# A nanobody against cytidylate kinase

The nanobody covers a patch of cytidylate kinase from Eubacteriales where helices lie beside a short, exposed strand. The helices offer both hydrophobic and charged side chains, while the strand offers backbone hydrogen bonds.

Target sequence: MDKQVIITIGREYGSGGHVIAQDIAKRFNVPYYNRNLIEEVAKQNNFDTDNIKDYDESPRKYLFSRTVQGYSNSPEEILAGLQFDFIKEKAASGESFVIVGRCADYVLKDMDCVASFFIVADNEAKLQRTMETKQLSQRDAEATIKRHDRNRKTYYKDHTDMEWGNSKNYDMTINSTVLGFKKTADIIEDFVKTKFDL

Starting nanobody: QVQLQESGGGLVQAGGSLRLSCAASGSTSGINLMGWYRQAPGKEREFVAGIVRRSYTVYADSVKGRFTISRDNDTVYLQMNSLKPEDTAVYYCAAFEVDLETPKVLYDYWGQGTQVTVSS

A model of the two together, with the target as the first chain:
Amino acid sequence: MDKQVIITIGREYGSGGHVIAQDIAKRFNVPYYNRNLIEEVAKQNNFDTDNIKDYDESPRKYLFSRTVQGYSNSPEEILAGLQFDFIKEKAASGESFVIVGRCADYVLKDMDCVASFFIVADNEAKLQRTMETKQLSQRDAEATIKRHDRNRKTYYKDHTDMEWGNSKNYDMTINSTVLGFKKTADIIEDFVKTKFDL
Amino acid sequence: QVQLQESGGGLVQAGGSLRLSCAASGSTSGINLMGWYRQAPGKEREFVAGIVRRSYTVYADSVKGRFTISRDNDTVYLQMNSLKPEDTAVYYCAAFEVDLETPKVLYDYWGQGTQVTVSS
């Protein structure tokens, strides 16, 4: 890909958003980043540090280190800020990628190279998928969906002061039940290609 | 259950160095954030430095460039250089199990503290 393209995927629990996001990353031949962005970046830097002879040749700790005011920061705030810094650093490096969640649509909203999506699905489809993938009863699957979506809604509100899943926050909201995962990815791919004249 | 044991505190002159150690034992497989807090007399406990997993570091602005946190397995270290009288405090090791997606602290564990005194 000869210009930078970043694709952000928000999603309801059980909508297949992570499957669709992985498919899109494969289609564009770009990295896929999920909730463990910190761990993925650590793998890259740990490889380089094994061969360092002196401190001046090491990866810059500043790029993978966060400075905070000590009296006001909880572990949760520290970790969220670290993840936002990683997203910004990846975007600033000129890298193209697909990222799921982490308020990436908000964190990167002012960049010209971003296409943002939110994936919903019918309640019965989310329920059935959750029961099968997590080996849960219907009651436990319903509770799991509700808890995860509440947690995502709270996290997004806390960091963006916006409503999670509001269609105005994203370039496109799409229901994966209607077309299924593959054709949903087809539509998202076409939207991205159209937006950026690819 | 996780237990934390600190060592390495003591008395040092301004400009000196100390190295704190904190060994975690017990059910440590879920710990993904370890670090140090400190509390001076009459002050609130404040964050000093933390390490996520094995390599991502976070520092309070008051210690940046002087302190270095590192981790080897379940032991975390704090190298404290260019110490100032203002660094005098009880230093507490902390370990957290955090759900990185939310993120929310699920469990927290604390050491008993080790005194660091920096004389003028």
């Amino acid at each position: 890909m000869d210009k930078q393209v970043i694709i952000t995927i928000g999603r309801e629990y059980g909508s297949g958003g992570h499957v669709i996001a992985q498919d899109i990353a494969k289609r564009f031949n770009v990295p896929y980043y999920n909730r463990n962005l910190i761990e993925e970046v650590a793998k890259q830097n740990n490889f380089d540090t094994d061969n360092i002879k002196d401190y001046d040749e090491s990866p810059r700790k500043y790029l993978f280190s966060r400075t905070v005011q000590g009296y006001s920061n909880s572990p949760e705030e520290i970790l969220a800020g670290l993840q936002f810094d990683f997203i910004k650093e990846k975007a600033a490096s000129g890298e193209s990628f697909v990222i799921v969640g982490r308020c990436a649509d908000y964190v990167l909203k002012d960049m010209d190279c971003v296409a943002s999506f939110f994936i919903v699905a019918d309640n019965e489809a989310k329920l059935q998928r959750t029961m099968e993938t997590k080996q849960l009863s219907q009651r436990d699957a319903e509770a799991t969906i509700k808890r995860h979506d509440r947690n995502r809604k709270t996290y997004y509100k806390d960091h963006t002061d916006m409503e999670w899943g509001n269609s105005k926050n994203y370039d496109m909201t799409i229901n994966s039940t209607v077309l299924g995962f593959k054709k949903t990815a087809d539509i998202i791919e076409d939207f991205v290609k159209t937006k950026f004249d690819l | 259950q996780v237990q934390l044991q600190e060592s390495g505190g003591g008395l040092v002159q301004a400009g000196g160095s100390l190295r704190l150690s904190c060994a975690a034992s017990g059910s440590t497989s879920g710990i993904n954030l370890m670090g140090w807090y400190r509390q001076a007399p009459g002050k609130e406990r404040e964050f000093v430095a933390g390490i996520v997993r094995r390599s991502y570091t976070v520092y309070a602005d008051s210690v940046k460039g002087r302190f270095t946190i590192s981790r080897d397995n379940d032991t975390v270290y704090l190298q404290m250089n260019s110490l100032k009288p203002e660094d005098t405090a009880v230093y507490y090791c902390a370990a957290f199990e955090v759900d990185l997606e939310t993120p929310k602290v699920l469990y927290d564990y604390w050491g008993q503290g080790t005194q660091v005194t920096v004389s003028s």

Residues are numbered sequentially along each chain, not by an antibody scheme. All structures and binding changes here are computational predictions, not measurements. Each step makes its mutations in the running best, which is initially the starting nanobody, and is judged against it. Mutated residues always belong to the binder.

## The strand and the neighboring helices

Step 1 is Val58Leu + Lys104Asn. Val58, in CDR2, packs against target Arg66, Val68 and Ile78, while Lys104, in CDR3, only grazes target Glu76 and Asn151. The variant is a weaker predicted hit than the running best and has no reliable pose. Leucine may fit the strand less well than the compact valine, though the lost lysine could also matter.

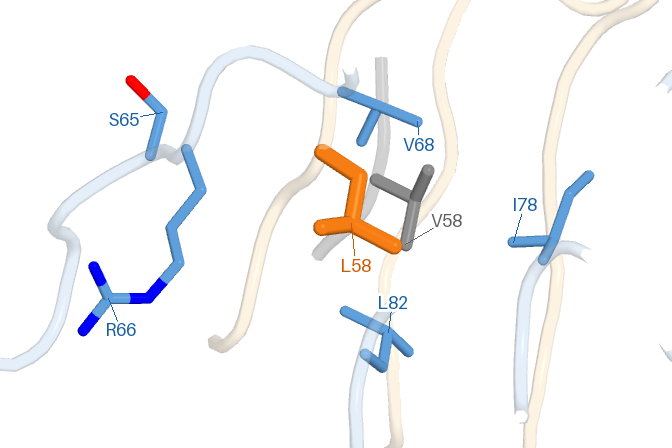
Val58Leu near target Arg66, Val68 and Ile78, with the old side chain gray, the new one orange and target residues blue. Here and below, any dashes link polar atoms that lie close in one sampled model; only those that persist from model to model count as bonds in the text.

Step 2 is Val52Ile + Thr102Ile. Val52, in CDR2, rests on target Ile38 and Leu79, and Thr102, in CDR3, on target Asn151. Carrying these mutations, the binder forms a predicted interaction that roughly matches that of the running best, which stays in place. Ile52 keeps the same partners, and Ile102 adds target Tyr155. However, the pose shifts, and losses include the backbone bond from binder Thr57 to target Arg66. The gains and losses may simply cancel.

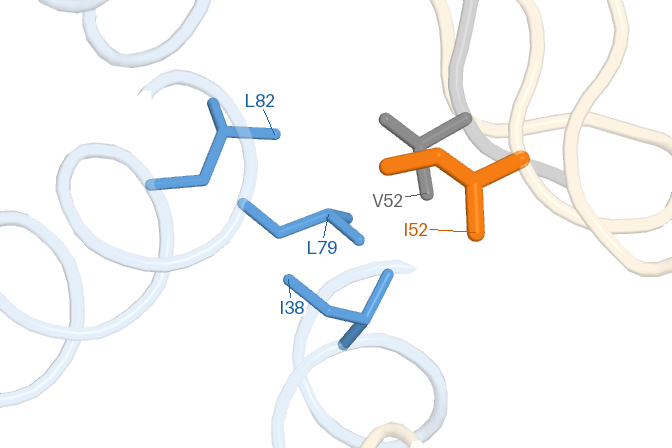
Val52Ile beside target Ile38, Leu79 and Leu82.

Step 3 is Val52Asn + Leu100Pro. Val52 has its hydrophobic contacts, and the backbone of Leu100, in CDR3, hydrogen-bonds to target Arg102. Should this pair be adopted, the target is expected to be held more weakly. No dependable pose emerges. Asparagine puts a polar amide against greasy target Ile38 and Leu79, and proline restricts the loop's backbone, so either could be responsible.

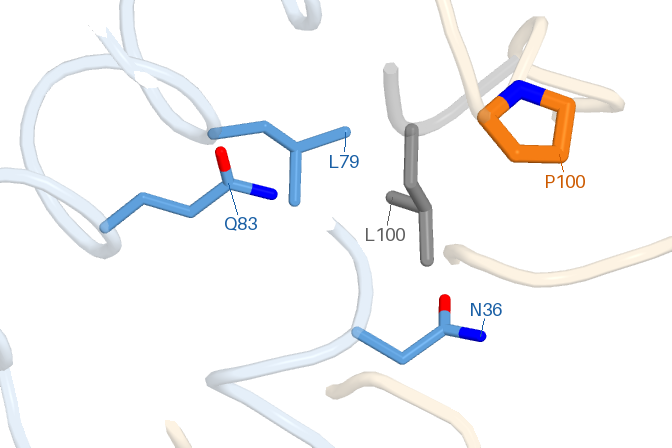
Leu100Pro, overlaid on the earlier pose, near target Asn36, Leu79 and Gln83.

Step 4 is Phe96Leu + Leu100Pro, changing that same leucine along with a CDR3 ring that lies on target Pro75. Bearing these substitutions, the binder is predicted to bind much less strongly, and its placement is uncertain. Aromatic rings stack well on proline, and leucine lacks that flat face. Pro100 is also suspect, having now appeared in two weaker variants.

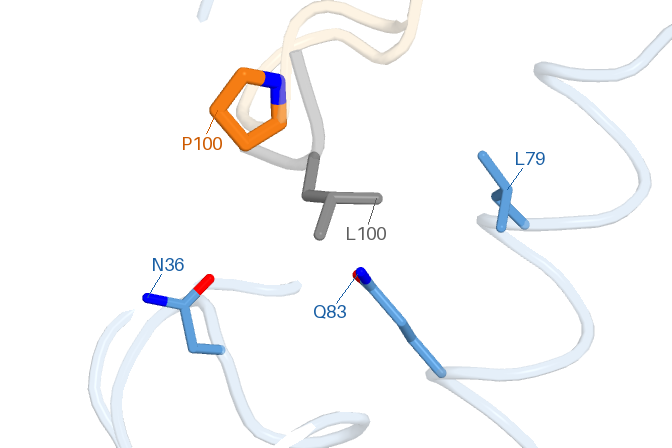
Leu100Pro, overlaid on the earlier pose, with target Asn36, Leu79 and Gln83.

Step 5 is Leu33Pro + Tyr59Asp. Leu33, in CDR1, touches target Pro75 and Leu79, while Tyr59, in CDR2, pairs its backbone with target Arg66 and Val68. The variant is modelled as a far worse binder than the running best, without a trustworthy pose. Proline and aspartate are both poor strand formers, so they may unsettle the structure that presents these contacts.

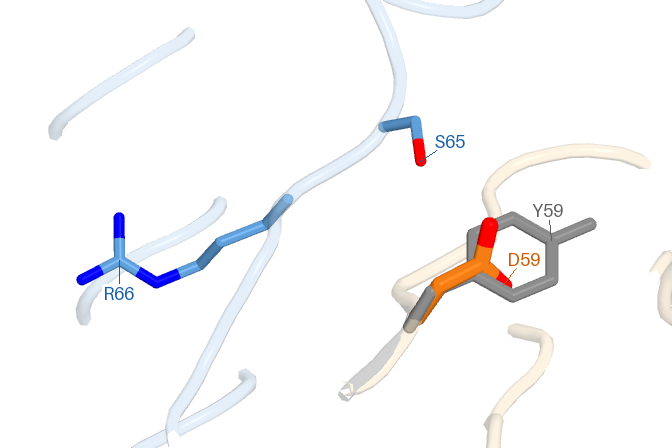
Tyr59Asp, overlaid on the earlier pose, beside target Ser65 and Arg66.

Step 6 is Val52Arg + Tyr56Phe. Val52 sits on target Ile38 and Leu79, and Tyr56, also in CDR2, nestles among target Ile38, Val41, Ala42, Phe64, Leu82 and Phe86. This is a much weaker predicted hit than the running best, with no clear docking position. A long, charged arginine in a hydrophobic spot is the likelier cause, but the missing tyrosine hydroxyl cannot be excluded.

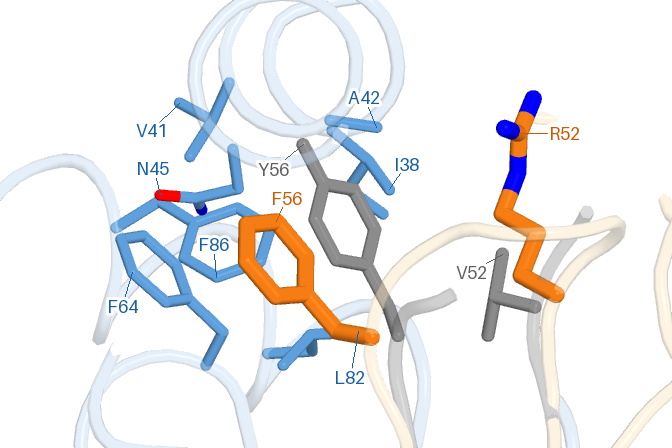
Val52Arg + Tyr56Phe, overlaid on the earlier pose, among target Ile38, Val41, Phe64 and Leu82.

## CDR3 and CDR2 around target Leu79

Step 7 is Thr57Pro + Pro103Leu. Thr57, in CDR2, makes a backbone bond with target Arg66, and Pro103, in CDR3, lies against target Glu76 and Tyr155. With this pair, the binder forms a stronger predicted interaction and becomes the running best. Pro57 keeps the bond and adds packing on target Ser65, while Leu103 reaches target Leu79, Ala80 and Tyr155. Elsewhere, binder Tyr56 gains target Asn45, and binder Leu33, Phe47 and Val52 lose some packing. Leucine plausibly fills a hydrophobic hollow and proline may stiffen CDR2, but their contributions cannot be separated.

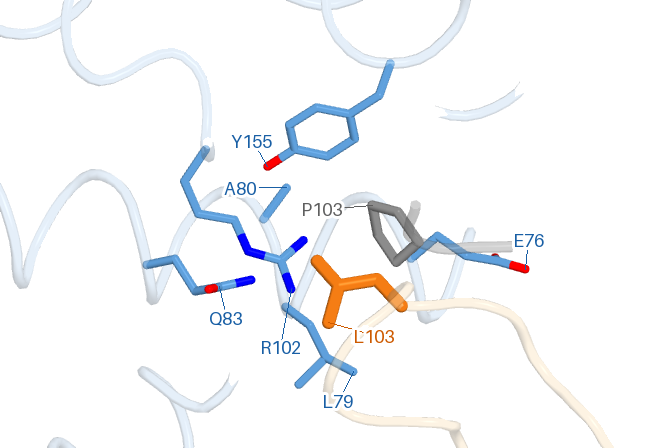
Pro103Leu among target Glu76, Leu79, Ala80 and Tyr155.

Step 8 is Leu33Val + Leu103Asn. Leu33 now rests on target Pro75, and Leu103 on target Leu79, Ala80 and Tyr155. Should these mutations be adopted, the predicted grip on the target will be far weaker. The model cannot place the variant with confidence. Asparagine is close to leucine in size but polar, which probably suits the hollow badly, and valine may fall short of target Pro75.

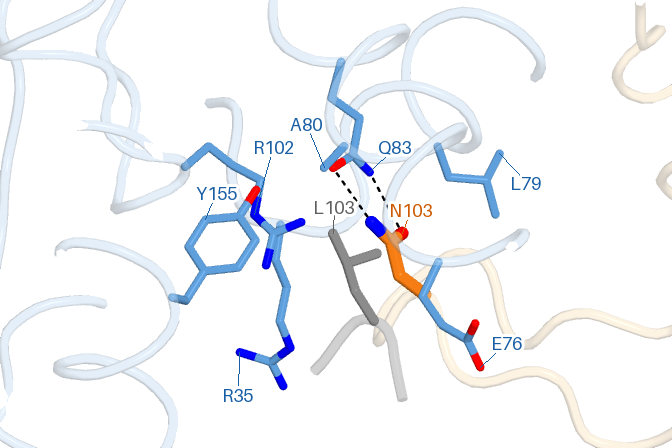
Leu103Asn near target Leu79, Ala80 and Tyr155.

Step 9 is Phe96Glu + Leu100Thr. Phe96 covers target Pro75, while Leu100 now packs on target Ile38 as well as bonding to target Arg102. Bearing these substitutions, the binder is expected to bind much less strongly, and no firm pose results. Trading two hydrophobic side chains for a charged one and a small polar one likely leaves both sites poorly covered.

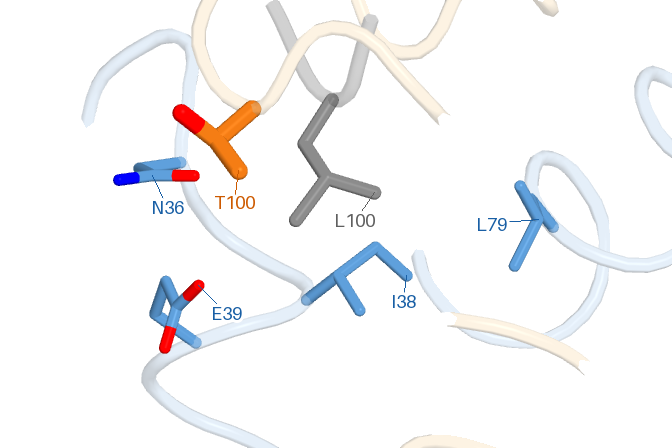
Leu100Thr, overlaid on the earlier pose, near target Asn36, Ile38 and Leu79.

Step 10 is Tyr56Ser + Leu103Val. Tyr56 now spans target Val41, Asn45, Phe64, Ser65, Arg66 and Leu82 and hydrogen-bonds to the arginine, while Leu103 occupies its hollow. The variant is a far worse predicted binder than the running best, with an unresolved pose. Both side chains shrink, probably leaving gaps at two separate parts of the interface.

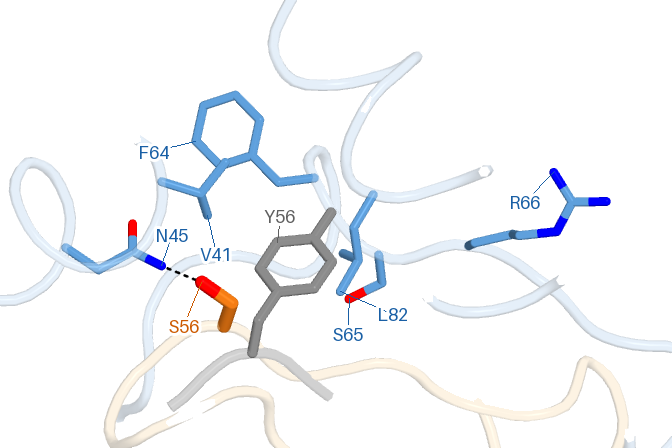
Tyr56Ser among target Val41, Asn45, Phe64, Arg66 and Leu82.

Step 11 is Ser55Leu + Phe96Ser. Ser55, in CDR2, only brushes target Ala42, Asn45 and Asn46, and Phe96 sits on target Pro75. The result is a much weaker predicted hit, lacking a reliable pose. Serine cannot replace the ring's broad surface, and leucine may crowd a fairly polar edge.

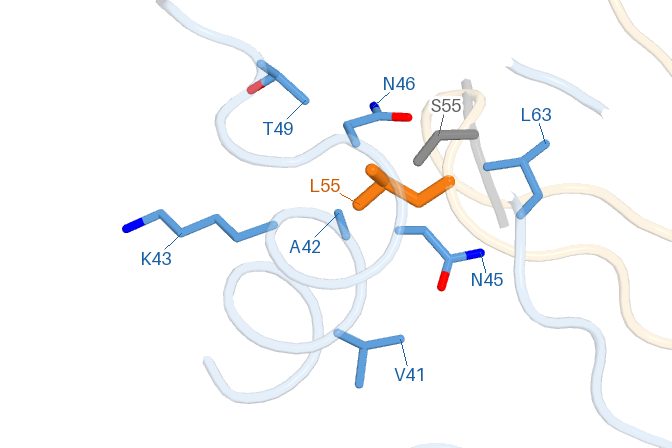
Ser55Leu, overlaid on the earlier pose, near target Ala42, Asn45 and Asn46.

Step 12 is Pro57Thr + Leu103Ala. Pro57 contacts target Ser65 and Arg66, and Leu103 contacts target Leu79, Ala80 and Tyr155. Carrying this pair, the binder forms a far weaker predicted interaction, and its position is uncertain. Alanine probably leaves the hollow mostly empty. Because position 57 also reverts to threonine, this does not reveal which step 7 mutation matters more.

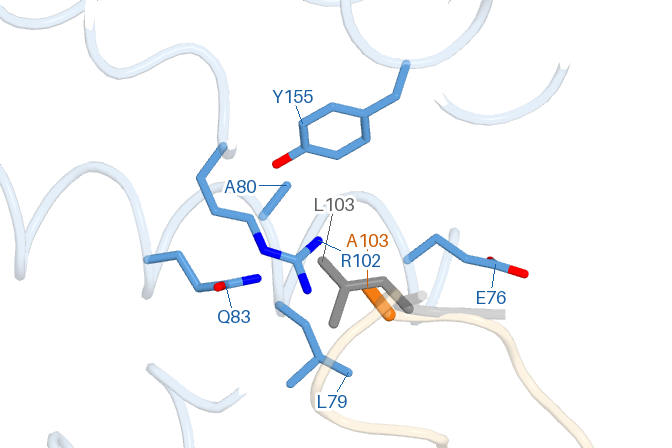
Leu103Ala, overlaid on the earlier pose, near target Leu79, Ala80 and Tyr155.

## The strand edge and target Pro75

Step 13 is Tyr59Glu + Val105Asn. Tyr59 packs on target Ser65 alongside its strand pairing. Val105, in CDR3, touches target Pro75 and Glu76 and bonds to the glutamate through its backbone. Should both be adopted, the target is predicted to be held far more weakly. There is no credible pose to inspect, but each mutation replaces a packing surface with a strongly polar group, which may explain the drop.

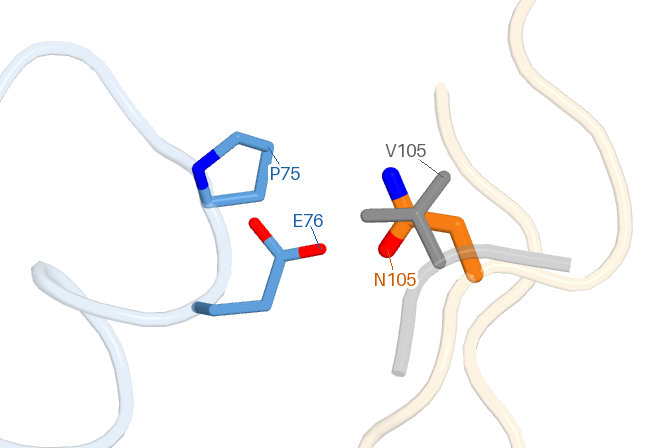
Val105Asn, overlaid on the earlier pose, beside target Pro75 and Glu76.

Step 14 is Tyr59Leu + Phe96Leu, replacing the rings on target Ser65 and Pro75. Bearing these substitutions, the binder is modelled to bind less strongly, again without a settled pose. The drop is milder than when either position turns polar, although the accompanying mutations differ. Leucine may preserve some of the packing that a ring provides.

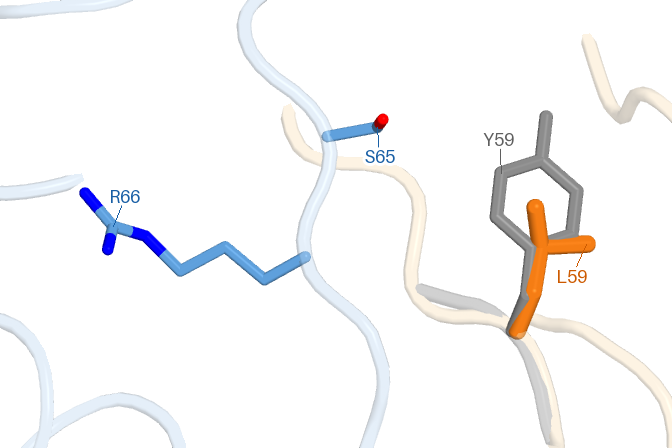
Tyr59Leu, overlaid on the earlier pose, beside target Ser65 and Arg66.

## CDR1 and CDR2 along the helices

Step 15 is Ser29Asp + Asn32Ile, at two CDR1 positions with no lasting target contact. The variant is a far better predicted binder and becomes the running best. Ile32 packs on target Leu79, while Asp29 remains out of steady contact. The pose shifts: binder Ser55 bonds to the backbone of target Ala42, binder Pro57 meets target Tyr62, and binder Glu101 meets target His148. Binder Leu100, Glu101 and Val105 give up some packing. Added hydrophobic cover on target Leu79 is the simplest explanation, though Asp29 could help indirectly.

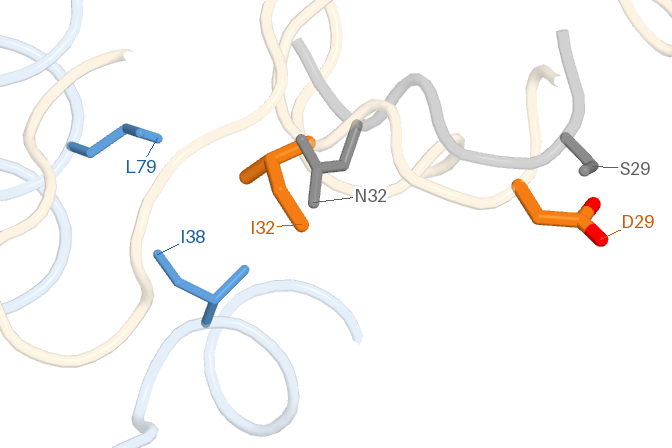
Ser29Asp + Asn32Ile, shown with target Ile38 and Leu79.

Step 16 is Arg54Leu + Tyr56Ile. Arg54, in CDR2, has no persistent target contact, while Tyr56 stretches from target Val41 to Arg66. This is a weaker predicted hit than the running best. Leu54 finds no partner either. Ile56 touches target Val41, Ala42 and Leu82 but loses target Asn45, Phe64, Ser65 and Arg66, including the hydrogen bond. Binder Ser55 also loses its bond to target Ala42, and binder Tyr59 its packing on target Ser65. Isoleucine seems too short to bridge helix and strand.

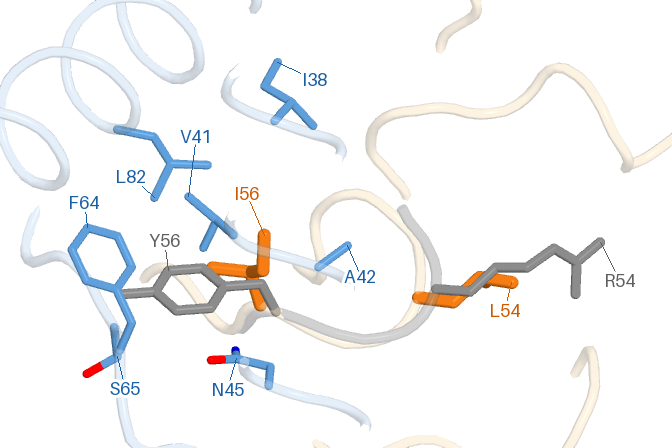
Arg54Leu + Tyr56Ile, shown with target Val41, Ala42, Phe64 and Leu82.

## The whole interface

The overall best is the step 15 design, carrying Ser29Asp + Asn32Ile + Thr57Pro + Pro103Leu. It is predicted to bind far better than the start, with a confidently modelled interface.

Final nanobody: QVQLQESGGGLVQAGGSLRLSCAASGSTDGIILMGWYRQAPGKEREFVAGIVRRSYPVYADSVKGRFTISRDNDTVYLQMNSLKPEDTAVYYCAAFEVDLETLKVLYDYWGQGTQVTVSS

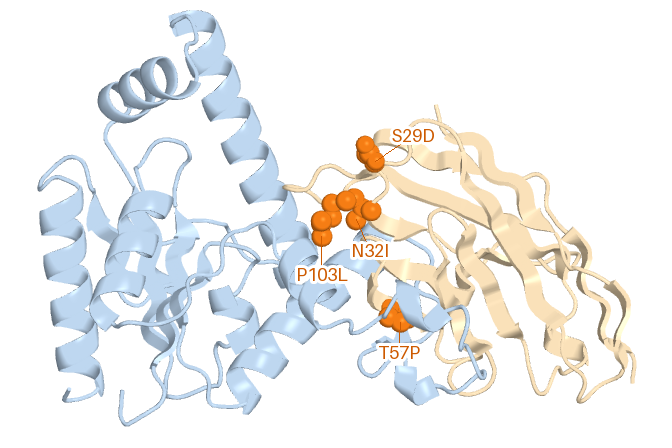
The final complex, with the target pale blue, the binder pale orange and side chains that differ from the start as orange spheres.

Since mutations come in pairs, preferences at single positions are inferences. The predictions favor hydrophobic cover around target Leu79, supplied by binder Ile32, Val52, Val98 and Leu103, with the last also reaching target Ala80 and Tyr155. At target Pro75, they favor binder Phe96, supported by Leu33 and Val105.

Along the target strand, the favored design pairs the backbones of binder Pro57, Tyr59 and Asp61 with target Arg66 and Val68, and keeps tyrosine at binder position 56 to bridge to the helices. It also retains salt bridges from binder Arg53 to target Glu39 and from binder Glu101 to target Arg152, though neither is tested by mutation.

The predictions argue against polar or charged replacements at binder positions 52, 59, 96, 103 and 105, smaller side chains at 33, 56 and 103, and proline at 100. They favor adding well-fitted hydrophobic contact while preserving the aromatic rings and the backbone pairing.